# Side-chain choices for a nanobody against a CENP-V/GFA domain-containing protein

This site on a CENP-V/GFA domain-containing protein mixes exposed aromatic and aliphatic side chains with charged groups and loop backbone. A nanobody must cover the greasy parts without stranding polar atoms away from water or a partner.

Target: MKKTHKGSCHCGRIRFEVDIDLEAGTSRCNCSYCSKLRYWGASVKPEDFRLMCEEAGIGDYQFGTMSGHHRFCTACGVTPYGHGYVEEIGGAFVSINVACLDGVDPAEFAALPIQYMDGLHNNWWNAPAETRHM

Starting nanobody: QVQLVESGGGVVQPGRSLRLSCAASGFTFRLSAMGWYRQAPGKQRELVASIFGADDDTNYADSVKGRFTISRDNSKNTMYLQMNSLKPEDTAVYYCAKLFLLGSGFSETYWGQGTQVTVSS

Modelled complex:
């Protein structure tokens, strides 16, 4: 069931709200970017995401095809969300860092379904052989 | 392992209907971003319809709006494409697809094997 969650960076300068059903699925990837960040993502439509802070102090990192925007706090370095565009789902979407959600019980986090993706080998639809470190 | 198996294709007369099915496994099916694509001979594969999000939001190509309906049954891990008022230009191989939304904003697509739809008199 979709619920409203609040999320933030470590220092609190980036804050957001998101309407999301975390049981619908989350993801981790071993690609060169995600493996360094250990990004734990879940995606929503833009209408389900609300930035609750000024954009000053939010950095934007892009790489590769330059189609994704990875938003990070310039003060504390944490990446609470990103956004991109995929025509197949109607265009824009927002990816939130599940680890940045506030007030979620640790047992709830532990039970969330995770789709593992082998981006390192361009084999995105299969889990890599090893996932325990991701 | 992701598996997508299409069925329901065939040969039909113009104006008739077909319902395609896509049996899915190897991922959390509920609320996954999925879609149907088609490829006519000598043409690029094109999006026909997609379904995404907690509310099963849908998107359609203009050429099929009002005639085709995408849906899914999470209890059966099956996505459907109801194709009404079929035209000869709908003739193509139809592919079930799953979008893998990458953790930080990109996507990749896994394709099924395809099922042939032929609309001819």
């Amino acid at each position: 069931m979709k619920k409203t969650h609040k999320g933030s960076c470590h220092c609190g300068r980036i804050r957001f709200e998101v309407d999301i059903d975390l049981e619908a699925g989350t993801s981790r990837c071993n690609c060169s970017y995600c493996s360094k960040l250990r990004y734990w993502g879940a995606s929503v439509k833009p209408e389900d995401f609300r930035l609750m802070c000024e954009e000053a102090g939010i950095g934007d990192y892009q790489f590769g095809t330059m189609s994704g925007h990875h938003r990070f706090c310039t003060a504390c370095g944490v990446t609470p969300y990103g956004h991109g565009y995929v025509e197949e789902i109607g265009g824009a979407f927002v990816s939130i860092n599940v680890a940045c959600l506030d007030g979620v019980d640790p047992a709830e986090f532990a039970a969330l379904p995770i789709q593992y993706m082998d981006g390192l080998h361009n084999n995105w639809w299969n889990a890599p052989a090893e996932t325990r470190h991701m | 392992q992701v598996q997508l198996v299409e069925s329901g294709g065939g040969v039909v007369q113009p104006g008739r209907s077909l319902r395609l099915s896509c049996a899915a496994s190897g991922f959390t099916f509920r609320l996954s971003a999925m879609g149907w694509y088609r490829q006519a001979p000598g043409k690029q594969r094109e999006l026909v319809a997609s379904i995404f999000g907690a509310d099963d939001d849908t998107n359609y190509a203009d050429s099929v709006k009002g005639r085709f309906t995408i849906s899914r049954d999470n209890s059966k891990n099956t996505m459907y494409l109801q194709m009404n008022s079929l035209k000869p230009e709908d003739t193509a191989v139809y592919y079930c697809a799953k979008l893998f939304l990458l953790g930080s904003g990109f996507s990749e697509t896994y394709w099924g094997q395809g099922t042939q739809v032929t609309v001819s008199s």

Every structure here is predicted, and each effect reflects a computed interface score rather than a measurement. Numbering is sequential along each chain, with no antibody scheme. Each mutant is built from and compared with the reference, the best design so far. All changes are in the binder.

## R30W and Y110N

Q: R30 in CDR1 forms a salt bridge with target D21 and hydrogen-bonds to the E23 backbone, while Y110 in CDR3 rests on target W125. What follows from R30W with Y110N?

A: Predicted binding is weaker, and the reference stays. The mutant cannot be placed reliably. Losing the charge pair, the aromatic contact or both may be responsible.

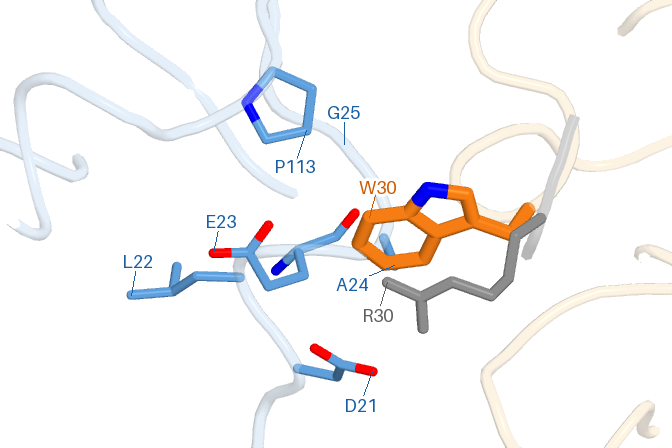
R30W laid onto the earlier pose near target D21 and E23, with the old side chain gray, the new orange and target residues blue. The close-ups each come from a single predicted structure, whose polar contacts are dashed; some don't hold up in repeat predictions, and the text doesn't count them.

## G103I

Q: G103 in CDR3 only grazes target Y39 and S95. What does G103I do?

A: The modelled interface improves greatly, making this the reference. I103 lies against target Y33, Y39 and H70, and its backbone hydrogen-bonds to H70. It probably fills an aromatic hollow that glycine leaves empty.

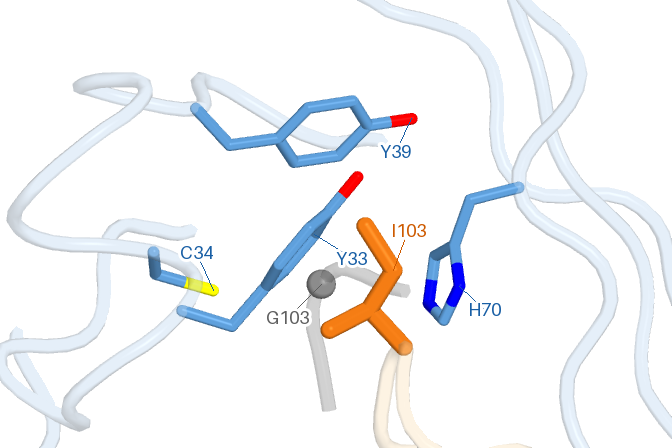
G103I among target Y33, C34, Y39 and H70, with the old binder laid onto the new pose.

## S104T

Q: S104 in CDR3 shares a backbone hydrogen bond with target G68. How does S104T fare?

A: The score hardly moves, so serine stays. Threonine keeps the bond and adds contact with target F63, apparently of little value.

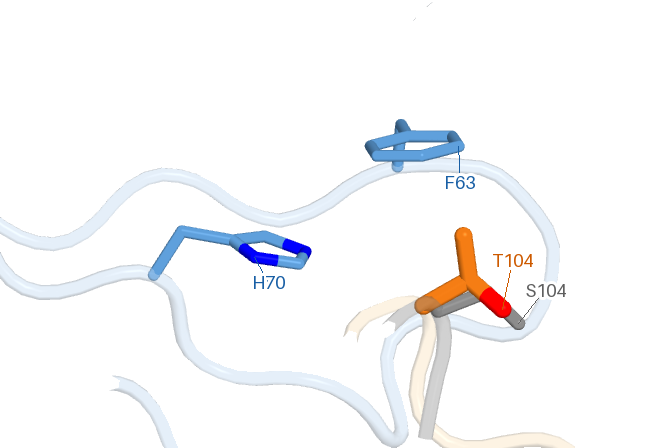
S104T beside target F63 and H70.

## L31Y and N59L

Q: L31 in CDR1 touches target D21 and A24, and N59 in CDR2 hydrogen-bonds to the target's E88 backbone. What about L31Y with N59L?

A: Predicted binding is about the same, and neither change is kept. Y31 has the same partners, while L59 trades the bond for simple contact with E88. Both positions may be tolerant, or the effects may cancel.

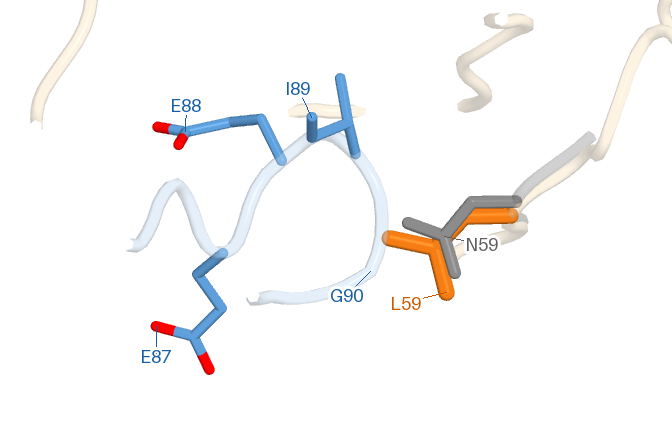
N59L beside target E87, E88, I89 and G90.

## S50N

Q: S50 in CDR2 also hydrogen-bonds to the target's E88 backbone. What happens with S50N?

A: The mutant is predicted to bind far worse, and serine remains. No dependable structure emerges, but the longer amide may not fit where a small hydroxyl does.

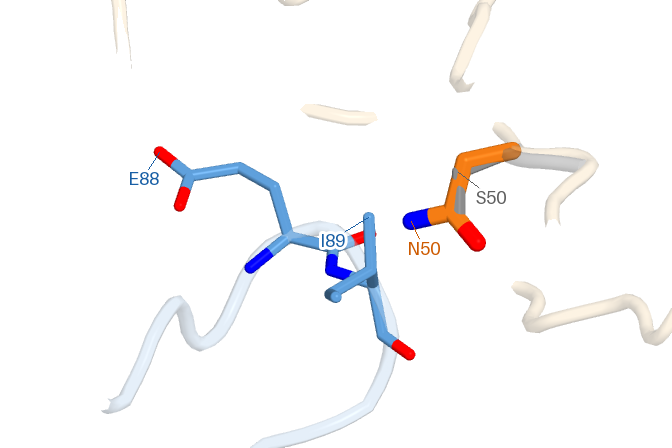
S50N laid onto the earlier pose near target E88 and I89.

## F106T

Q: F106 in CDR3 leans on target T65 and S67. How does F106T compare?

A: It is superior by the score and becomes the reference. T106 only brushes these residues and target Y85, V86 and F93. Contacts do not explain the gain, though a small polar group may suit these hydroxyl-bearing neighbors.

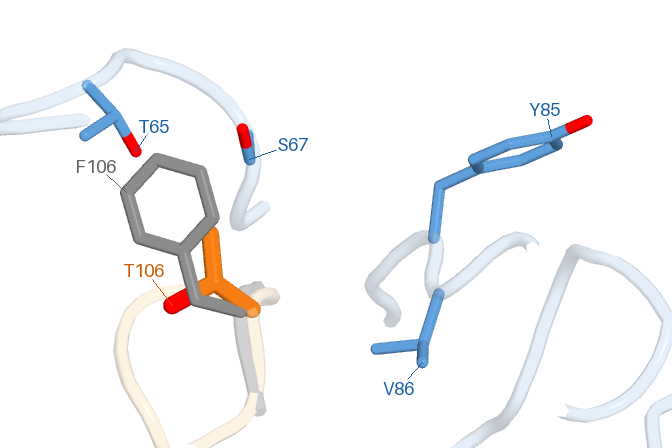
F106T near target T65, S67, Y85 and V86.

## L99F

Q: L99 in CDR3 now sits at the edge of contact with target V86, E88 and I89. What does L99F bring?

A: The change is computed to be roughly neutral and is dropped. The ring meets target E88 and I89, but binder N59 loses its hydrogen bond, perhaps offsetting that.

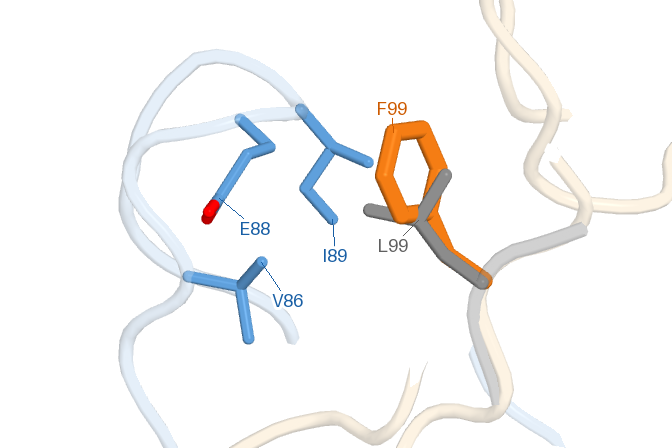
L99F near target V86, E88 and I89.

## G105I

Q: G105 in CDR3 forms a backbone hydrogen bond with target Y85. What is the effect of G105I?

A: The modelled interface deteriorates sharply, so glycine stays. I105 contacts target W124 instead, and binder I103 loses target Y33 and C34. A branched side chain seems to displace the loop.

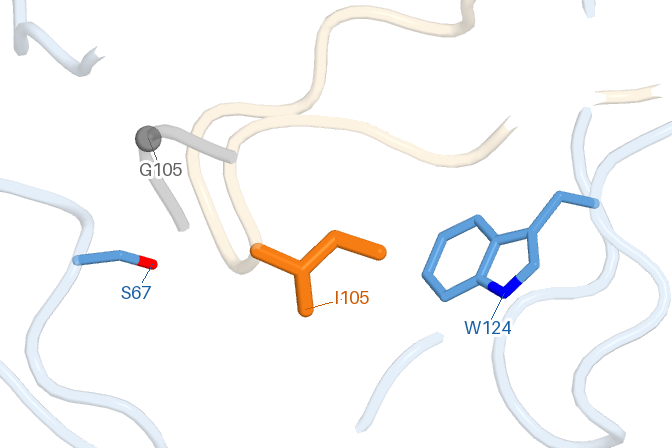
G105I near target S67 and W124, with the old binder laid onto the new pose.

## G105E

Q: At that same glycine, bonded to target Y85, what does G105E do?

A: Predicted binding is again far weaker, and the reference stands. E105 skims target T65, S67 and W124, while the Y85 bond and the same I103 contacts vanish. Greasy and charged replacements both suffer, suggesting a need for glycine's size or backbone freedom.

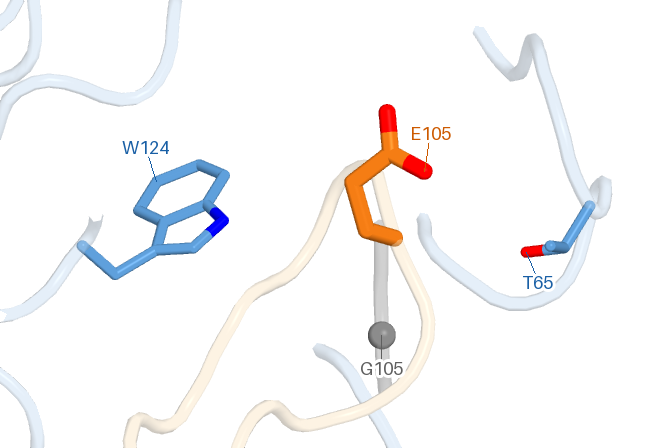
G105E near target T65 and W124, with the old binder laid onto the new pose.

## L31G and F52W

Q: L31 touches target D21 and A24, while F52 in CDR2 covers target S43, V44, K45 and I89. What comes of L31G with F52W?

A: This mutant is predicted to bind better, and both changes enter the reference. G31 scarcely reaches target A24, while W52 keeps its partners and adds target F93. The broader ring plausibly helps, but the two effects cannot be separated.

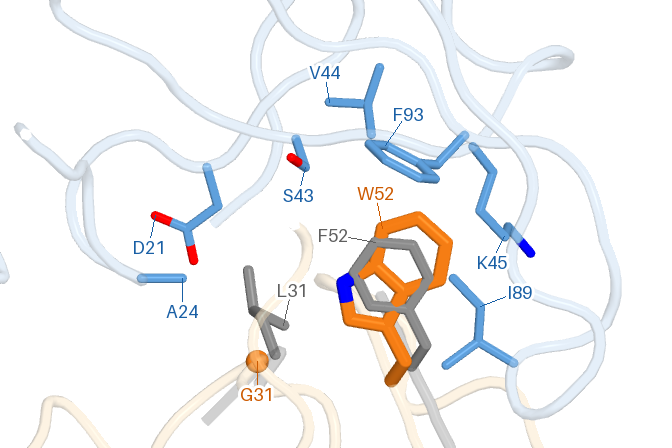
F52W and L31G with target D21, A24, K45, I89 and F93.

## L101P

Q: L101 in CDR3 nestles against target V86, I89 and F93. Where does L101P lead?

A: The mutant is inferior by the score and is set aside. Proline loses target F93, and binder I103 loses target Y33 and C34. Shorter reach and a constrained backbone probably both contribute.

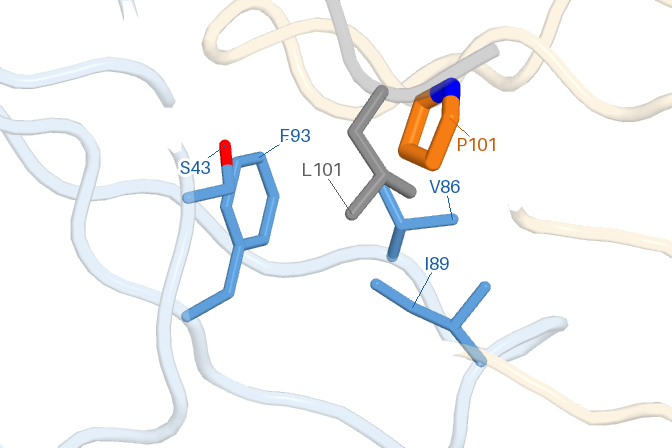
L101P near target V86, I89 and F93.

## W52V

Q: W52 spans target S43, V44, K45, I89 and F93. How does W52V perform?

A: The change is computed to be unfavorable, so tryptophan stays. Valine reaches only target I89, suggesting that this surface calls for a broad ring.

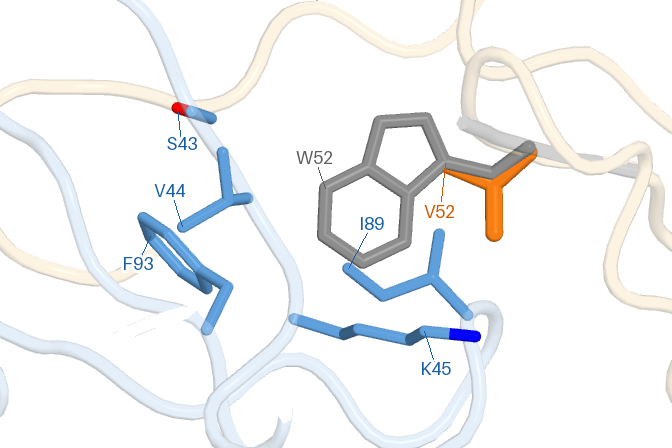
W52V with target S43, V44, K45, I89 and F93.

## L102F

Q: L102 in CDR3 lies against target W124. What results from L102F?

A: Predicted binding is much weaker, and leucine remains. F102 adds target M117, but binder G105 loses its bond to target Y85 and binder I103 loses target C34. The extra bulk may push the loop out of register.

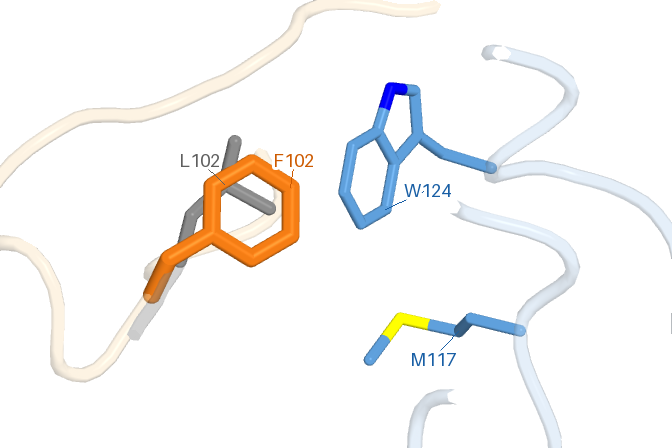
L102F beside target M117 and W124.

## D55Y

Q: D55 in CDR2 forms a salt bridge with target K2 but also lies near the target's acidic D48. How does D55Y turn out?

A: The modelled interface deteriorates, and aspartate is retained. Tyrosine still touches K2, but the lost charge pair likely outweighs any relief from repulsion.

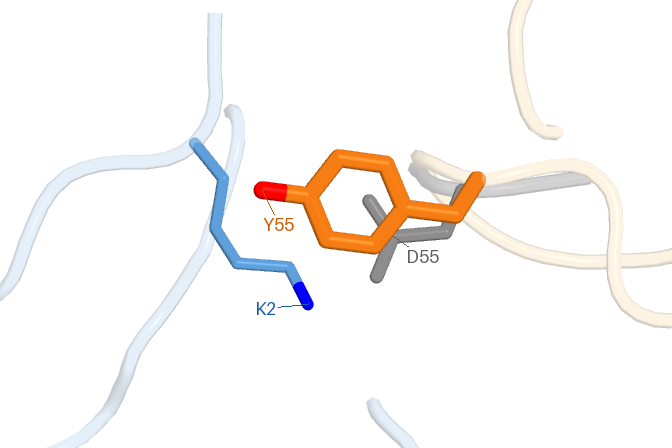
D55Y beside target K2.

## D57E and L101F

Q: D57 in CDR2 touches target K45 near the like-charged E47, and L101 contacts target V86, I89 and F93. What do D57E and L101F do together?

A: The mutant is predicted to bind worse, and neither change is kept. E57 has the same neighbors and F101 adds target S43, but binder I103 loses target Y33, C34 and its H70 bond. A shifted CDR3 may be the cause, though neither change is isolated.

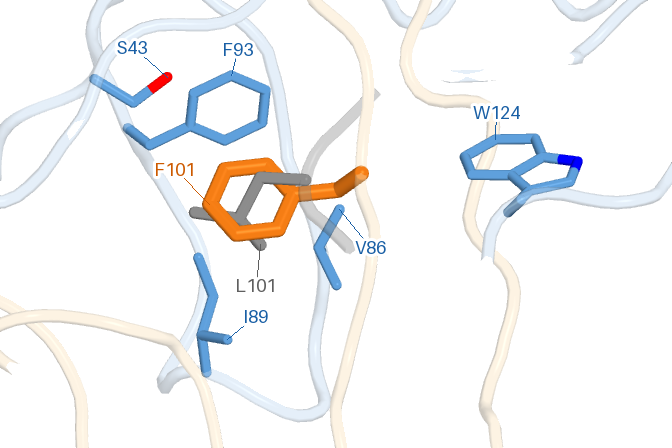
L101F near target S43, V86, I89 and F93.

## A33D and L99Y

Q: A33 in CDR1 lightly touches target I89, and L99 rests on target E88. What happens with A33D and L99Y?

A: The pair is computed to be strongly unfavorable and is dropped. D33 remains just within reach of I89, Y99 contacts E88 and I89, and binder W52 loses target S43 and V44. Since L99F is tolerated in an earlier reference, the acid beside a greasy residue or tyrosine's hydroxyl may be responsible.

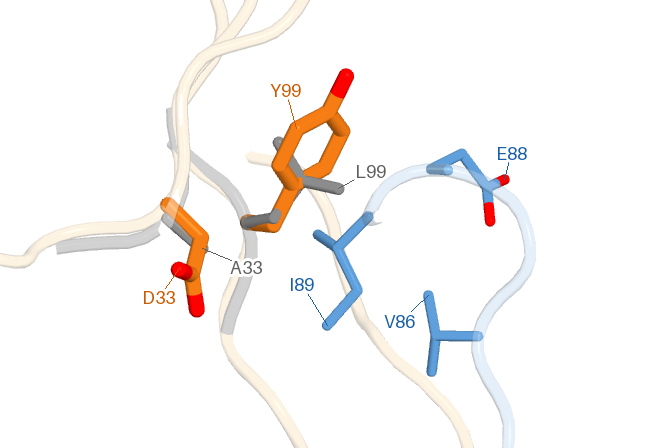
L99Y and A33D near target V86, E88 and I89.

## What the target asks of a binder

The best design carries L31G, F52W, G103I and F106T, and is predicted to bind far better than the start, with a confidently modelled interface.

Final nanobody: QVQLVESGGGVVQPGRSLRLSCAASGFTFRGSAMGWYRQAPGKQRELVASIWGADDDTNYADSVKGRFTISRDNSKNTMYLQMNSLKPEDTAVYYCAKLFLLISGTSETYWGQGTQVTVSS

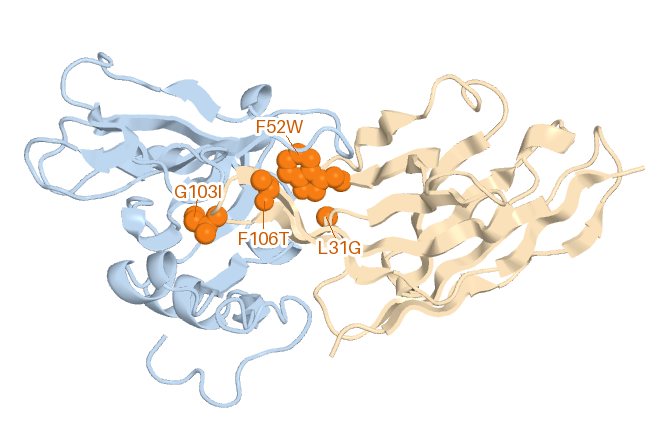
The final complex, target pale blue and binder pale orange, with side chains that differ from the start as orange spheres.

The predictions favor a closely fitted CDR3: isoleucine at 103 among target Y33, Y39 and H70, leucines at 101 and 102, glycine at 105 bonded to target Y85, and threonine over phenylalanine at 106. In CDR2 they favor a small hydroxyl at 50, a broad aromatic at 52 and an acid at 55 facing target K2. Binder R30 and Y110 appear worth keeping, although they are only tested together.

The predictions argue against side chains at 105, extra bulk at 50 or 102, proline at 101, and an acid at 33 combined with tyrosine at 99. Added contact is expected to be a poor trade when it unseats binder I103 or breaks the loop's backbone hydrogen bonds.